# Side-chain substitutions at an antibody interface with a mycobacterial cupin

Target, a cupin domain-containing protein from Mycobacteriaceae: MLLAGPASATPGTGVQVETLSKNTVNGVDYIVTQITVAPGGGTGWHYHPGEVFGFIKEGTMTHYGPNCLVDDVFATGVPVKEGVGPGFVHNGRNEGSTPLVMEVVYINPVGTPLSVEVPEPENCTIP

Starting antibody Fv: VH: EVQLVESGGGLIQPGGSLRLSCAASGLDIDDYRMHWVRQAPGKGLEWVSVLQFFGAPLYADSVKGRFTISRNNSKNTLYLQMNSLRAEDTAIYYCARHVRLGLDSWGQGTLVTVSS VL: DIQMTQSPSSVSASVGDRVTITCRASQGNRYLLAWYQQKPGKAPQLLIYAAYTLHSGVPPRFSGSGSGTDFTLTITSLQPEDFASYYCQQKDLSKRLTFGGGTKVEIK

Computed backbone of the complex, before any changes:
Amino acid sequence: MLLAGPASATPGTGVQVETLSKNTVNGVDYIVTQITVAPGGGTGWHYHPGEVFGFIKEGTMTHYGPNCLVDDVFATGVPVKEGVGPGFVHNGRNEGSTPLVMEVVYINPVGTPLSVEVPEPENCTIP
Amino acid sequence: EVQLVESGGGLIQPGGSLRLSCAASGLDIDDYRMHWVRQAPGKGLEWVSVLQFFGAPLYADSVKGRFTISRNNSKNTLYLQMNSLRAEDTAIYYCARHVRLGLDSWGQGTLVTVSS
Amino acid sequence: DIQMTQSPSSVSASVGDRVTITCRASQGNRYLLAWYQQKPGKAPQLLIYAAYTLHSGVPPRFSGSGSGTDFTLTITSLQPEDFASYYCQQKDLSKRLTFGGGTKVEIK
């Protein structure tokens, strides 16, 4: 019997990521990305080991929390702050008809991943 | 336990200024959107302002240009600087924390009376 | 700008009655609608968010419903502690808020 390996869809479905800058200071990475999510796409389920800040440059993000319910909706120009650690599993989806574009700053300890993929919550059909 | 405690209300003449404070405990105010909401005597709730994580604060049209929302993170305190006060600004002022899709924690309010 | 129409402005009811309060939102997004309860002399408290979801600790006799721009708060068996004012509230996507005019539920 073959074991299924972990699916790595970082950063998810219909997602393109462009690194705009990356600097390391005193063992901490400061990384700026632009994340584009096609209509119907999403980031997948994950959490962040470090701080994550951003804003919506274009479109609207529907933010799902660990109970598989929408817990916020972010429109163009709105700042976003994600929780830190495995208690803050989330999924950011583009449920609109135009691209979702986000600019995201990671403040992350060197040697740790920017995000950690996890399975969808129990009884959750949101990909 | 989350607690929000407003202070700084009082009686002031039209054209005067007051600064309201909202001291927070059980939460770090820079982790949340924080709001001011007011209620004139015998009237309903009226949203006043929000301070976001970063970016520009937002104001109701009725107070824009006269009120300034701010915070001091080291004191874990939210402020509302109210200038050019008018009689219609008379109200109980509440601070409230925005969590998920609602204002889940409210202070007890502080009364501002603007009267000649 | 965003406008909320809430009705009725008041209702007289007895313990055990069913009470229905309606709110017409200017923009039809259930995730942006919340309900608050305010007892006399007290600050408001969050009752329902995302139109249908009970806040922690809210008894199941409260429910939210609605679609499009029309939303309803229902109390299925009114209790003495439910005599209070109720407000709907809409958040726009930029995080501005607007409250409905309120509904005072009074003992008959």
């Amino acid at each position: 019997m073959l074991l299924a390996g972990p699916a790595s869809a970082t950063p998810g479905t219909g997602v393109q990521v462009e690194t705009l800058s990356k600097n390391t200071v005193n063992g901490v990475d400061y990384i700026v990305t632009q994340i584009t999510v096609a209509p119907g796409g999403g980031t997948g389920w994950h959490y962040h080991p470090g701080e994550v800040f951003g804003f919506i440059k274009e479109g609207t993000m529907t933010h799902y929390g660990p109970n598989c319910l929408v817990d916020d909706v972010f429109a163009t120009g709105v700042p976003v702050k994600e929780g830190v650690g495995p208690g803050f599993v989330h999924n950011g989806r583009n449920e609109g008809s135009t691209p979702l574009v986000m600019e995201v700053v990671y403040i992350n300890p060197v040697g740790t991943p920017l995000s950690v993929e996890v399975p969808e919550p129990e009884n959750c059909t949101i990909p | 336990e989350v607690q929000l405690v407003e202070s700084g209300g009082g009686l002031i003449q039209p054209g005067g200024s007051l600064r309201l404070s909202c001291a927070a405990s059980g939460l770090d105010i820079d982790d949340y959107r924080m709001h001011w909401v007011r209620q004139a005597p015998g009237k309903g709730l009226e949203w006043v302002s929000v301070l976001q994580f970063f970016g520009a604060p937002l104001y109701a049209d009725s107070v824009k240009g006269r009120f300034t929302i701010s915070r001091n993170n080291s004191k874990n305190t939210l402020y509302l600087q109210m200038n050019s006060l008018r009689a219609e600004d008379t109200a109980i002022y509440y601070c409230a924390r925005h969590v998920r899709l609602g204002l889940d924690s409210w202070g007890q309010g502080t009364l501002v009376t603007v009267s000649s | 700008d965003i406008q909320m129409t809430q009705s009725p402005s008041s209702v007289s009811a007895s313990v055990g009655d069913r009470v229905t309060i309606t709110c017409r939102a200017s923009q039809g997004n259930r995730y942006l609608l919340a309900w608050y309860q305010q007892k006399p002399g007290k600050a408001p408290q969050l009752l329902i968010y995302a139109a249908y979801t009970l806040h922690s600790g809210v008894p199941p006799r409260f429910s939210g419903s609605g679609s499009g721009t029309d939303f309803t708060l229902t109390i299925t068996s009114l209790q003495p502690e439910d005599f209070a004012s109720y407000y709907c509230q809409q958040k726009d996507l930029s995080k501005r808020l607007t409250f409905g005019g309120g509904t005072k539920v009074e003992i008959k």

The target site comprised a loop (Leu69, Val70) and strand residues Phe53, Gly54, Asp71 to Ala75 and Val78 to Lys81. It was largely hydrophobic, with charges at Asp71, Asp72 and Lys81. Numbering is sequential along each chain. All structures and binding effects described here were computed, not measured. Each variant was made from, and compared with, the working design, meaning the best up to that point.

## The Pro79 patch and its surroundings

The first variant changed heavy-chain phenylalanine 54 to tryptophan and light-chain tyrosine 31 to phenylalanine. The original rings touched target Phe53 and Pro79, and Val70, respectively. The prediction was essentially unchanged, so the starting design was retained. Tryptophan lay against target Gly54, Phe55 and Pro79, and phenylalanine still met Val70, while heavy-chain Arg33 lost its salt bridge to Asp72. Gains and losses may have cancelled.

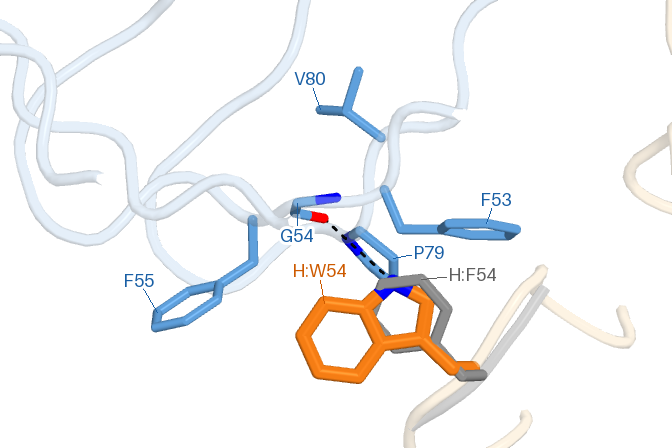
Heavy-chain phenylalanine 54 (gray, old) to tryptophan (orange, new), with target Phe53, Phe55 and Pro79 (blue). The close-ups each come from a single predicted structure, whose polar contacts are dashed; a bond that most other predictions lack is treated as absent in the text.

Four substitutions followed: heavy-chain glutamine 52 to leucine and arginine 100 to lysine, and light-chain tyrosine 31 to histidine and lysine 91 to arginine. The old residues contacted target Pro79, Asp71, Val70 and Asp72, respectively. This variant came out behind in the prediction. It could not be placed reliably on the target, leaving the cause unresolved.

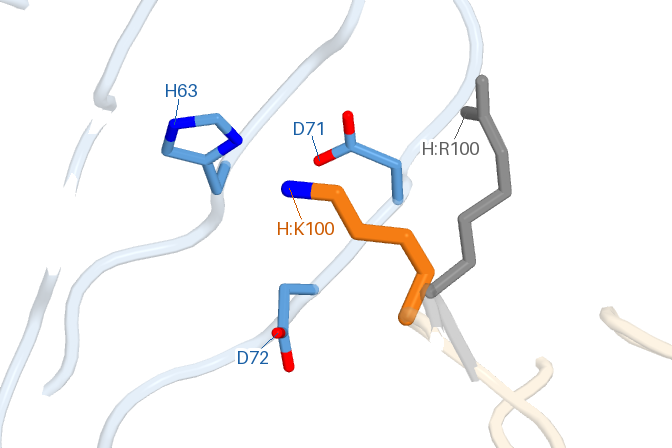
Heavy-chain arginine 100 to lysine, near target Asp71 and Asp72.

Heavy-chain phenylalanine 53, which rested against target Lys81, was changed alone to tryptophan. The substitution was expected to enhance affinity and entered the working design. The indole reached target Pro79 and Val80 as well as Lys81, probably covering more of the strand's nonpolar surface.

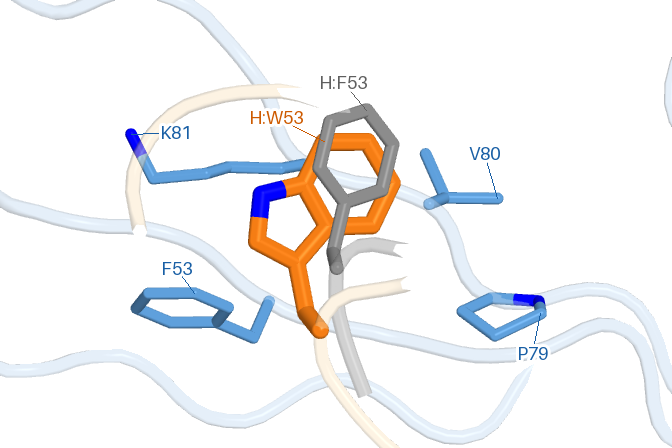
Heavy-chain phenylalanine 53 to tryptophan, beside target Pro79, Val80 and Lys81.

## Charge pairs and hydrophobic flanks

The next variant combined heavy-chain aspartate 31 to tryptophan, arginine 33 to isoleucine and phenylalanine 54 to serine with light-chain threonine 53 to tyrosine. Asp31 and Arg33 had formed salt bridges with target Lys81 and Asp72, Phe54 had touched Phe55 and Pro79, and Thr53 had met Leu69. The variant fell far behind in the prediction, without a dependable pose. Losing both charge pairs and an aromatic contact was a plausible cause.

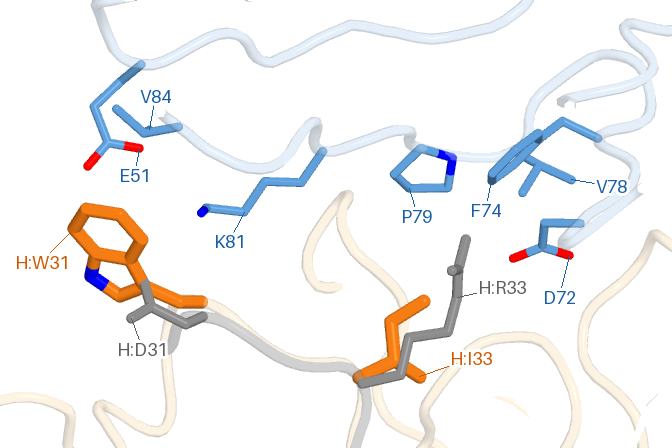
Heavy-chain aspartate 31 to tryptophan and arginine 33 to isoleucine, overlaid on the earlier pose near target Asp72, Pro79 and Lys81.

Light-chain tyrosine 31 to methionine was paired with leucine 93 to isoleucine. The tyrosine had contacted target Val70, and the leucine Val73 and Ala75. Affinity was expected to drop sharply, and the binding geometry was uncertain. Both replacements were hydrophobic, suggesting that shape also mattered at one or both positions.

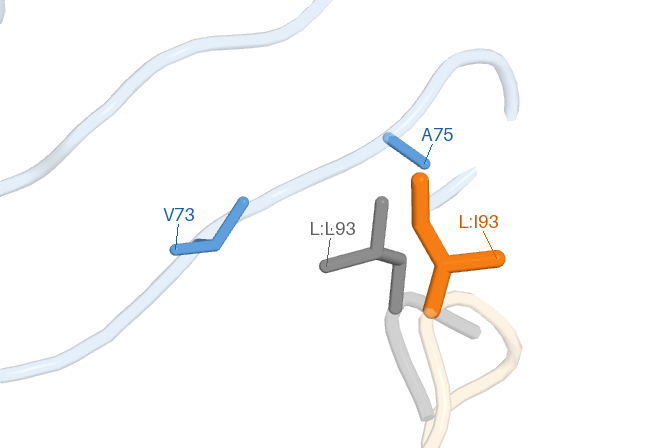
Light-chain leucine 93 to isoleucine, beside target Val73 and Ala75.

Heavy-chain arginine 33 to tryptophan and leucine 101 to glycine were combined with light-chain alanine 50 to methionine and serine 94 to valine. Arg33 had bonded to target Asp72 and the Pro79 backbone, Leu101 had lain against Asp71 and Asp72, and the light-chain residues had grazed Val70 and Val78. This variant came out far behind in the prediction. No trustworthy complex emerged, perhaps because Asp72 lost both a charge partner and a packing partner.

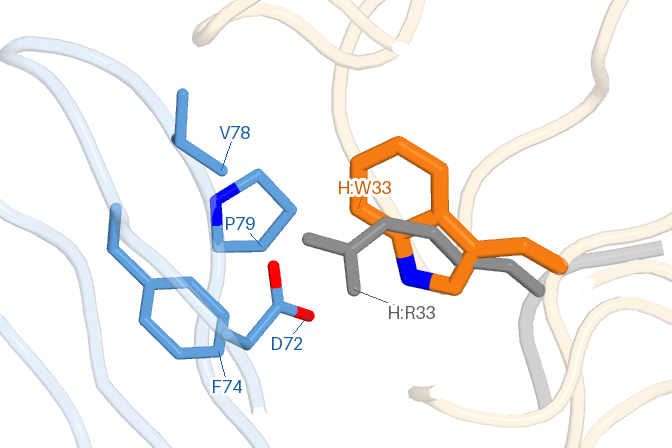
Heavy-chain arginine 33 to tryptophan, near target Asp72, Phe74 and Pro79.

Heavy-chain glutamine 52 to arginine and tryptophan 53 to aspartate altered the residues covering target Pro79 and, for the tryptophan, Val80 and Lys81. The pair was expected to reduce affinity greatly. The pose was unresolved, but charged groups would probably suit the proline and valine poorly, despite the nearby lysine.

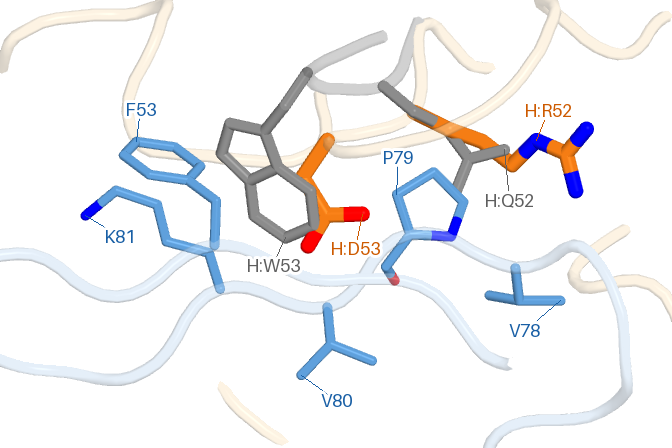
Heavy-chain glutamine 52 to arginine and tryptophan 53 to aspartate, overlaid on the earlier pose near target Pro79, Val80 and Lys81.

Another variant changed heavy-chain glutamine 52 to asparagine and phenylalanine 54 to isoleucine. Both originals touched target Pro79, and the phenylalanine also met Phe55. The prediction put it far behind, with no reliable placement. The shorter side chains may have failed to reach this patch.

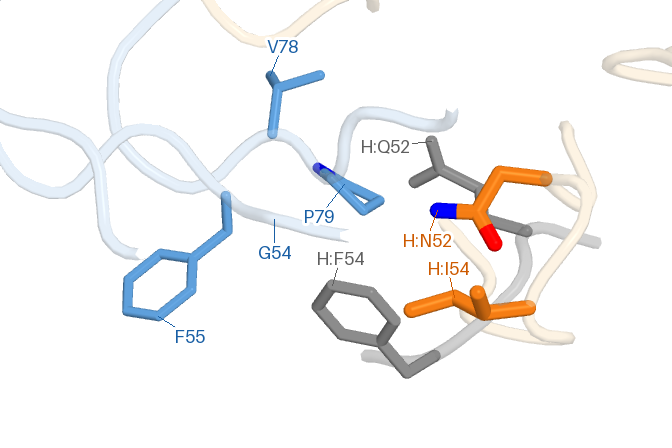
Heavy-chain glutamine 52 to asparagine and phenylalanine 54 to isoleucine, near target Phe55 and Pro79.

## Around Asp71 and Asp72

Light-chain serine 94 to threonine accompanied lysine 95 to glutamate. The serine had brushed target Val78, while the lysine had touched Val78, paired with Asp72 and hydrogen-bonded to the Val73 backbone. This variant came out far ahead in the prediction and became the working design.

Light-chain Glu95 kept only the Val78 contact, and Thr94 made no stable contact. Light-chain Lys91 took over the backbone hydrogen bond, Leu32 replaced Leu93 against target Val73, and heavy-chain Trp53 gained Phe74. Relief of positive-charge crowding around Asp72 may have allowed this repacking, although neither substitution was tested alone.

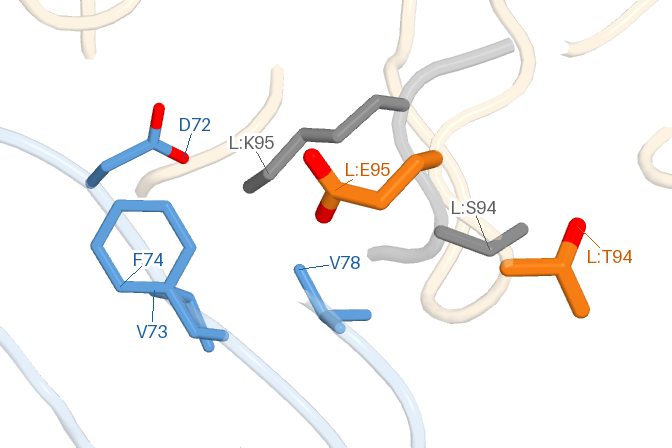
Light-chain serine 94 to threonine and lysine 95 to glutamate, near target Asp72, Val73 and Val78.

Heavy-chain glutamine 52 to tyrosine was then combined with light-chain lysine 91 to histidine. The glutamine had touched target Pro79, and the lysine had bonded to Asp72 and the Val73 backbone. A large reduction in affinity was expected, and the pose was uncertain. Histidine, shorter and mostly neutral, probably could not sustain the salt bridge, and tyrosine may have been too bulky.

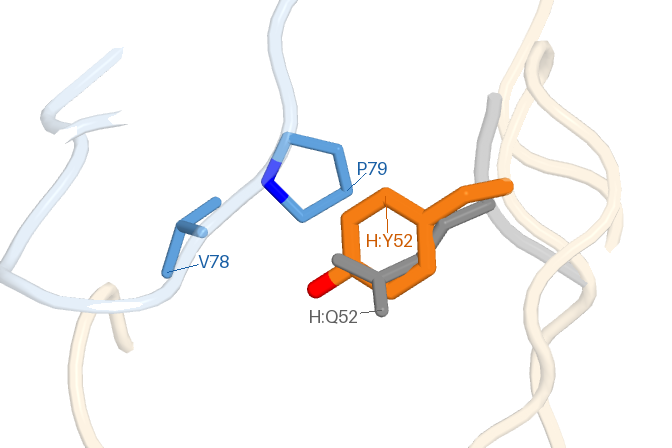
Heavy-chain glutamine 52 to tyrosine, overlaid on the earlier pose near target Val78 and Pro79.

Heavy-chain arginine 100 to lysine and light-chain lysine 91 to arginine were revisited as a pair. Arg100 had lain against target Asp71, and Lys91 still bonded to Asp72 and Val73. The variant came out ahead in the prediction, and both substitutions were kept. Lys100 added a salt bridge to Asp71 and Arg91 maintained the one to Asp72, apparently outweighing lost hydrogen bonds from position 91 and the heavy-chain Leu101 backbone. Their earlier setback may have reflected the accompanying substitutions or the different background.

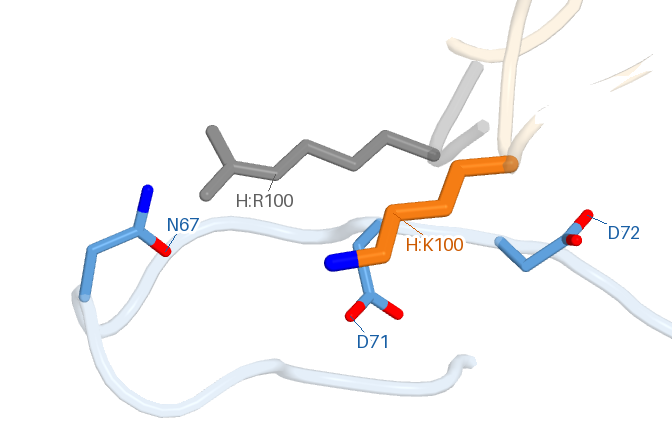
Heavy-chain arginine 100 to lysine, with target Asn67, Asp71 and Asp72.

## The Val70 loop and adjoining strands

Heavy-chain glutamine 52 to methionine, phenylalanine 54 to methionine and glycine 102 to alanine were introduced with light-chain threonine 53 to arginine. Gln52 and Phe54 had touched target Pro79, the latter also Phe53; the other two had no stable target contact in this background. The set was expected to enhance affinity and was carried forward. The methionines preserved those contacts and Ala102 made none, while Arg53 reached target Leu69 and hydrogen-bonded to the Val70 backbone. This added loop contact may have helped, but no substitution was isolated.

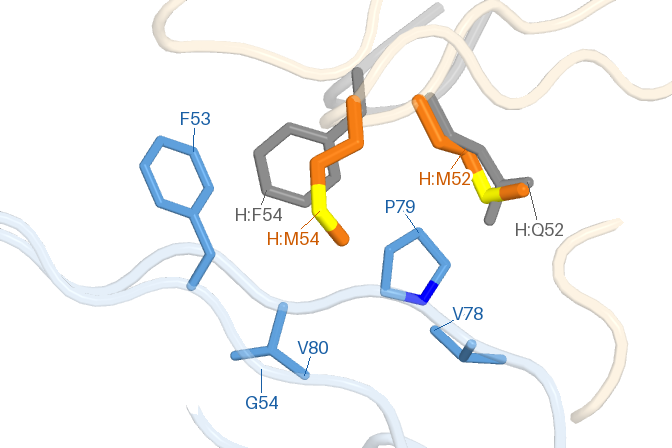
Heavy-chain glutamine 52 and phenylalanine 54, each to methionine, near target Phe53 and Pro79.

Light-chain tyrosine 31 to arginine was paired with arginine 91 to lysine. The tyrosine had covered target Val70 and Val73, and the arginine had paired with Asp72. In the prediction, this variant came out far behind. Arg31 kept Val70 and formed a salt bridge with target Glu95 but lost Val73, while Lys91 bonded to Asp72 and the Val73 backbone. The heavy-chain Lys100 salt bridge and light-chain Arg53 hydrogen bond disappeared, suggesting that the new bonds did not offset the wider disruption.

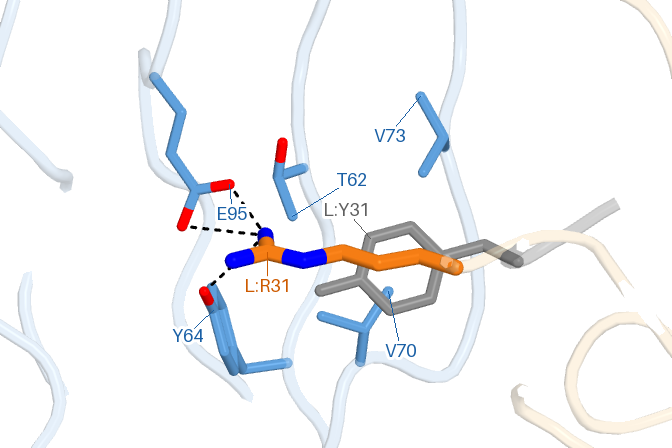
Light-chain tyrosine 31 to arginine, with target Val70, Val73 and Glu95.

Heavy-chain methionine 52 to phenylalanine and light-chain leucine 93 to proline replaced residues touching target Pro79 and Ala75, respectively. They were expected to reduce affinity substantially. Phenylalanine still met Pro79, whereas proline only skimmed Ala75 and Val78. These modest differences did not fully explain the drop, though proline may have distorted its loop.

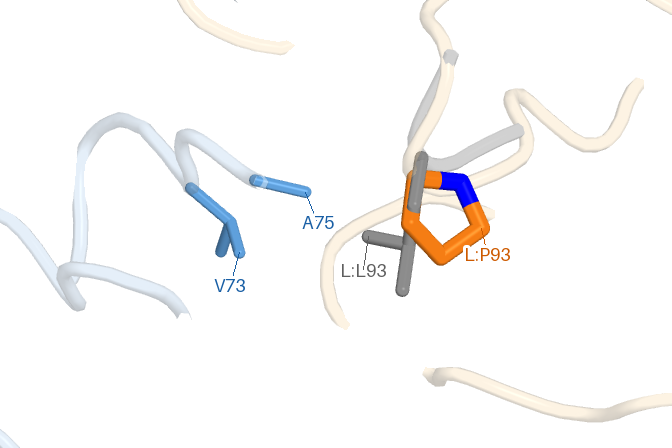
Light-chain leucine 93 to proline, beside target Val73 and Ala75.

Heavy-chain arginine 33, paired with target Asp72, was changed alone to lysine. This variant came out behind in the prediction. Lysine made no lasting target contact, and heavy-chain Trp53 lost Phe74. Arginine's longer reach and broad guanidinium group probably mattered beyond charge alone.

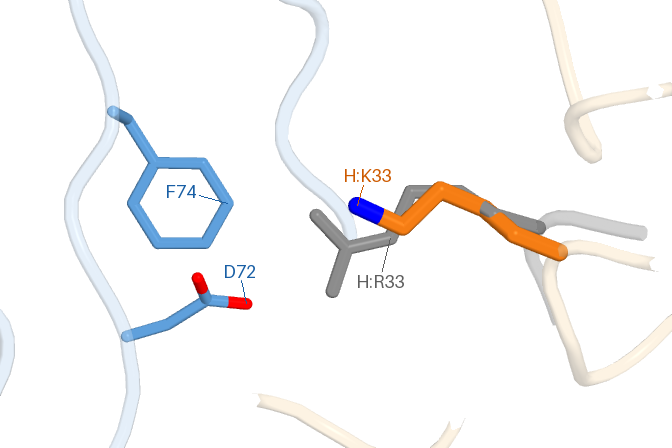
Heavy-chain arginine 33 to lysine, near target Asp72 and Phe74.

## The whole interface

Best design overall: VH: EVQLVESGGGLIQPGGSLRLSCAASGLDIDDYRMHWVRQAPGKGLEWVSVLMWMGAPLYADSVKGRFTISRNNSKNTLYLQMNSLRAEDTAIYYCARHVKLALDSWGQGTLVTVSS VL: DIQMTQSPSSVSASVGDRVTITCRASQGNRYLLAWYQQKPGKAPQLLIYAAYRLHSGVPPRFSGSGSGTDFTLTITSLQPEDFASYYCQQRDLTERLTFGGGTKVEIK

This design came out far ahead of the start in the prediction, with a confidently modelled interface. It carried the substituted residues Met52, Trp53, Met54, Lys100 and Ala102 in the heavy chain, and Arg53, Arg91, Thr94 and Glu95 in the light chain.

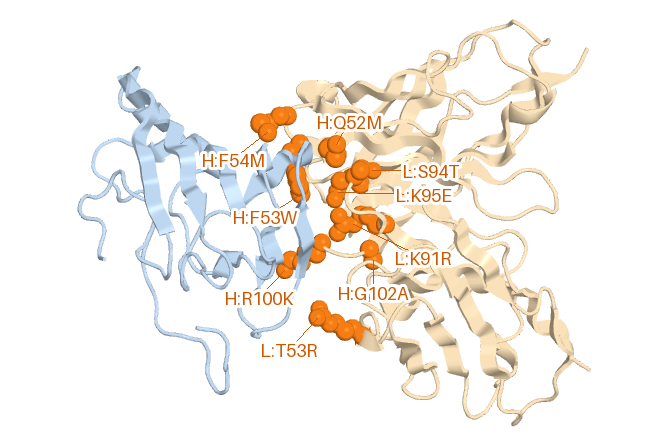
The final complex, with the target pale blue, the binder pale orange and side chains differing from the start as orange spheres.

The predictions favored nonpolar cover around target Pro79, with tryptophan at heavy-chain 53 and flexible methionines on either side. They also favored specific charge partners: heavy-chain Arg33 and light-chain Arg91 for target Asp72, heavy-chain Lys100 for Asp71, and heavy-chain Asp31 for Lys81. In the light chain, the preferred arrangement placed an aromatic ring at 31 over target Val70 and Val73, leucine at 93 against Ala75, arginine at 53 against the loop, and Thr94 with Glu95 in place of another lysine near Asp72.

The predictions argued against replacing heavy-chain Arg33, even with lysine. On evidence from combined substitutions only, they also disfavored short, charged or aromatic residues at heavy-chain 52, small ones at heavy-chain 53 and 54, and replacing light-chain Leu93 or the six-membered ring at light-chain 31.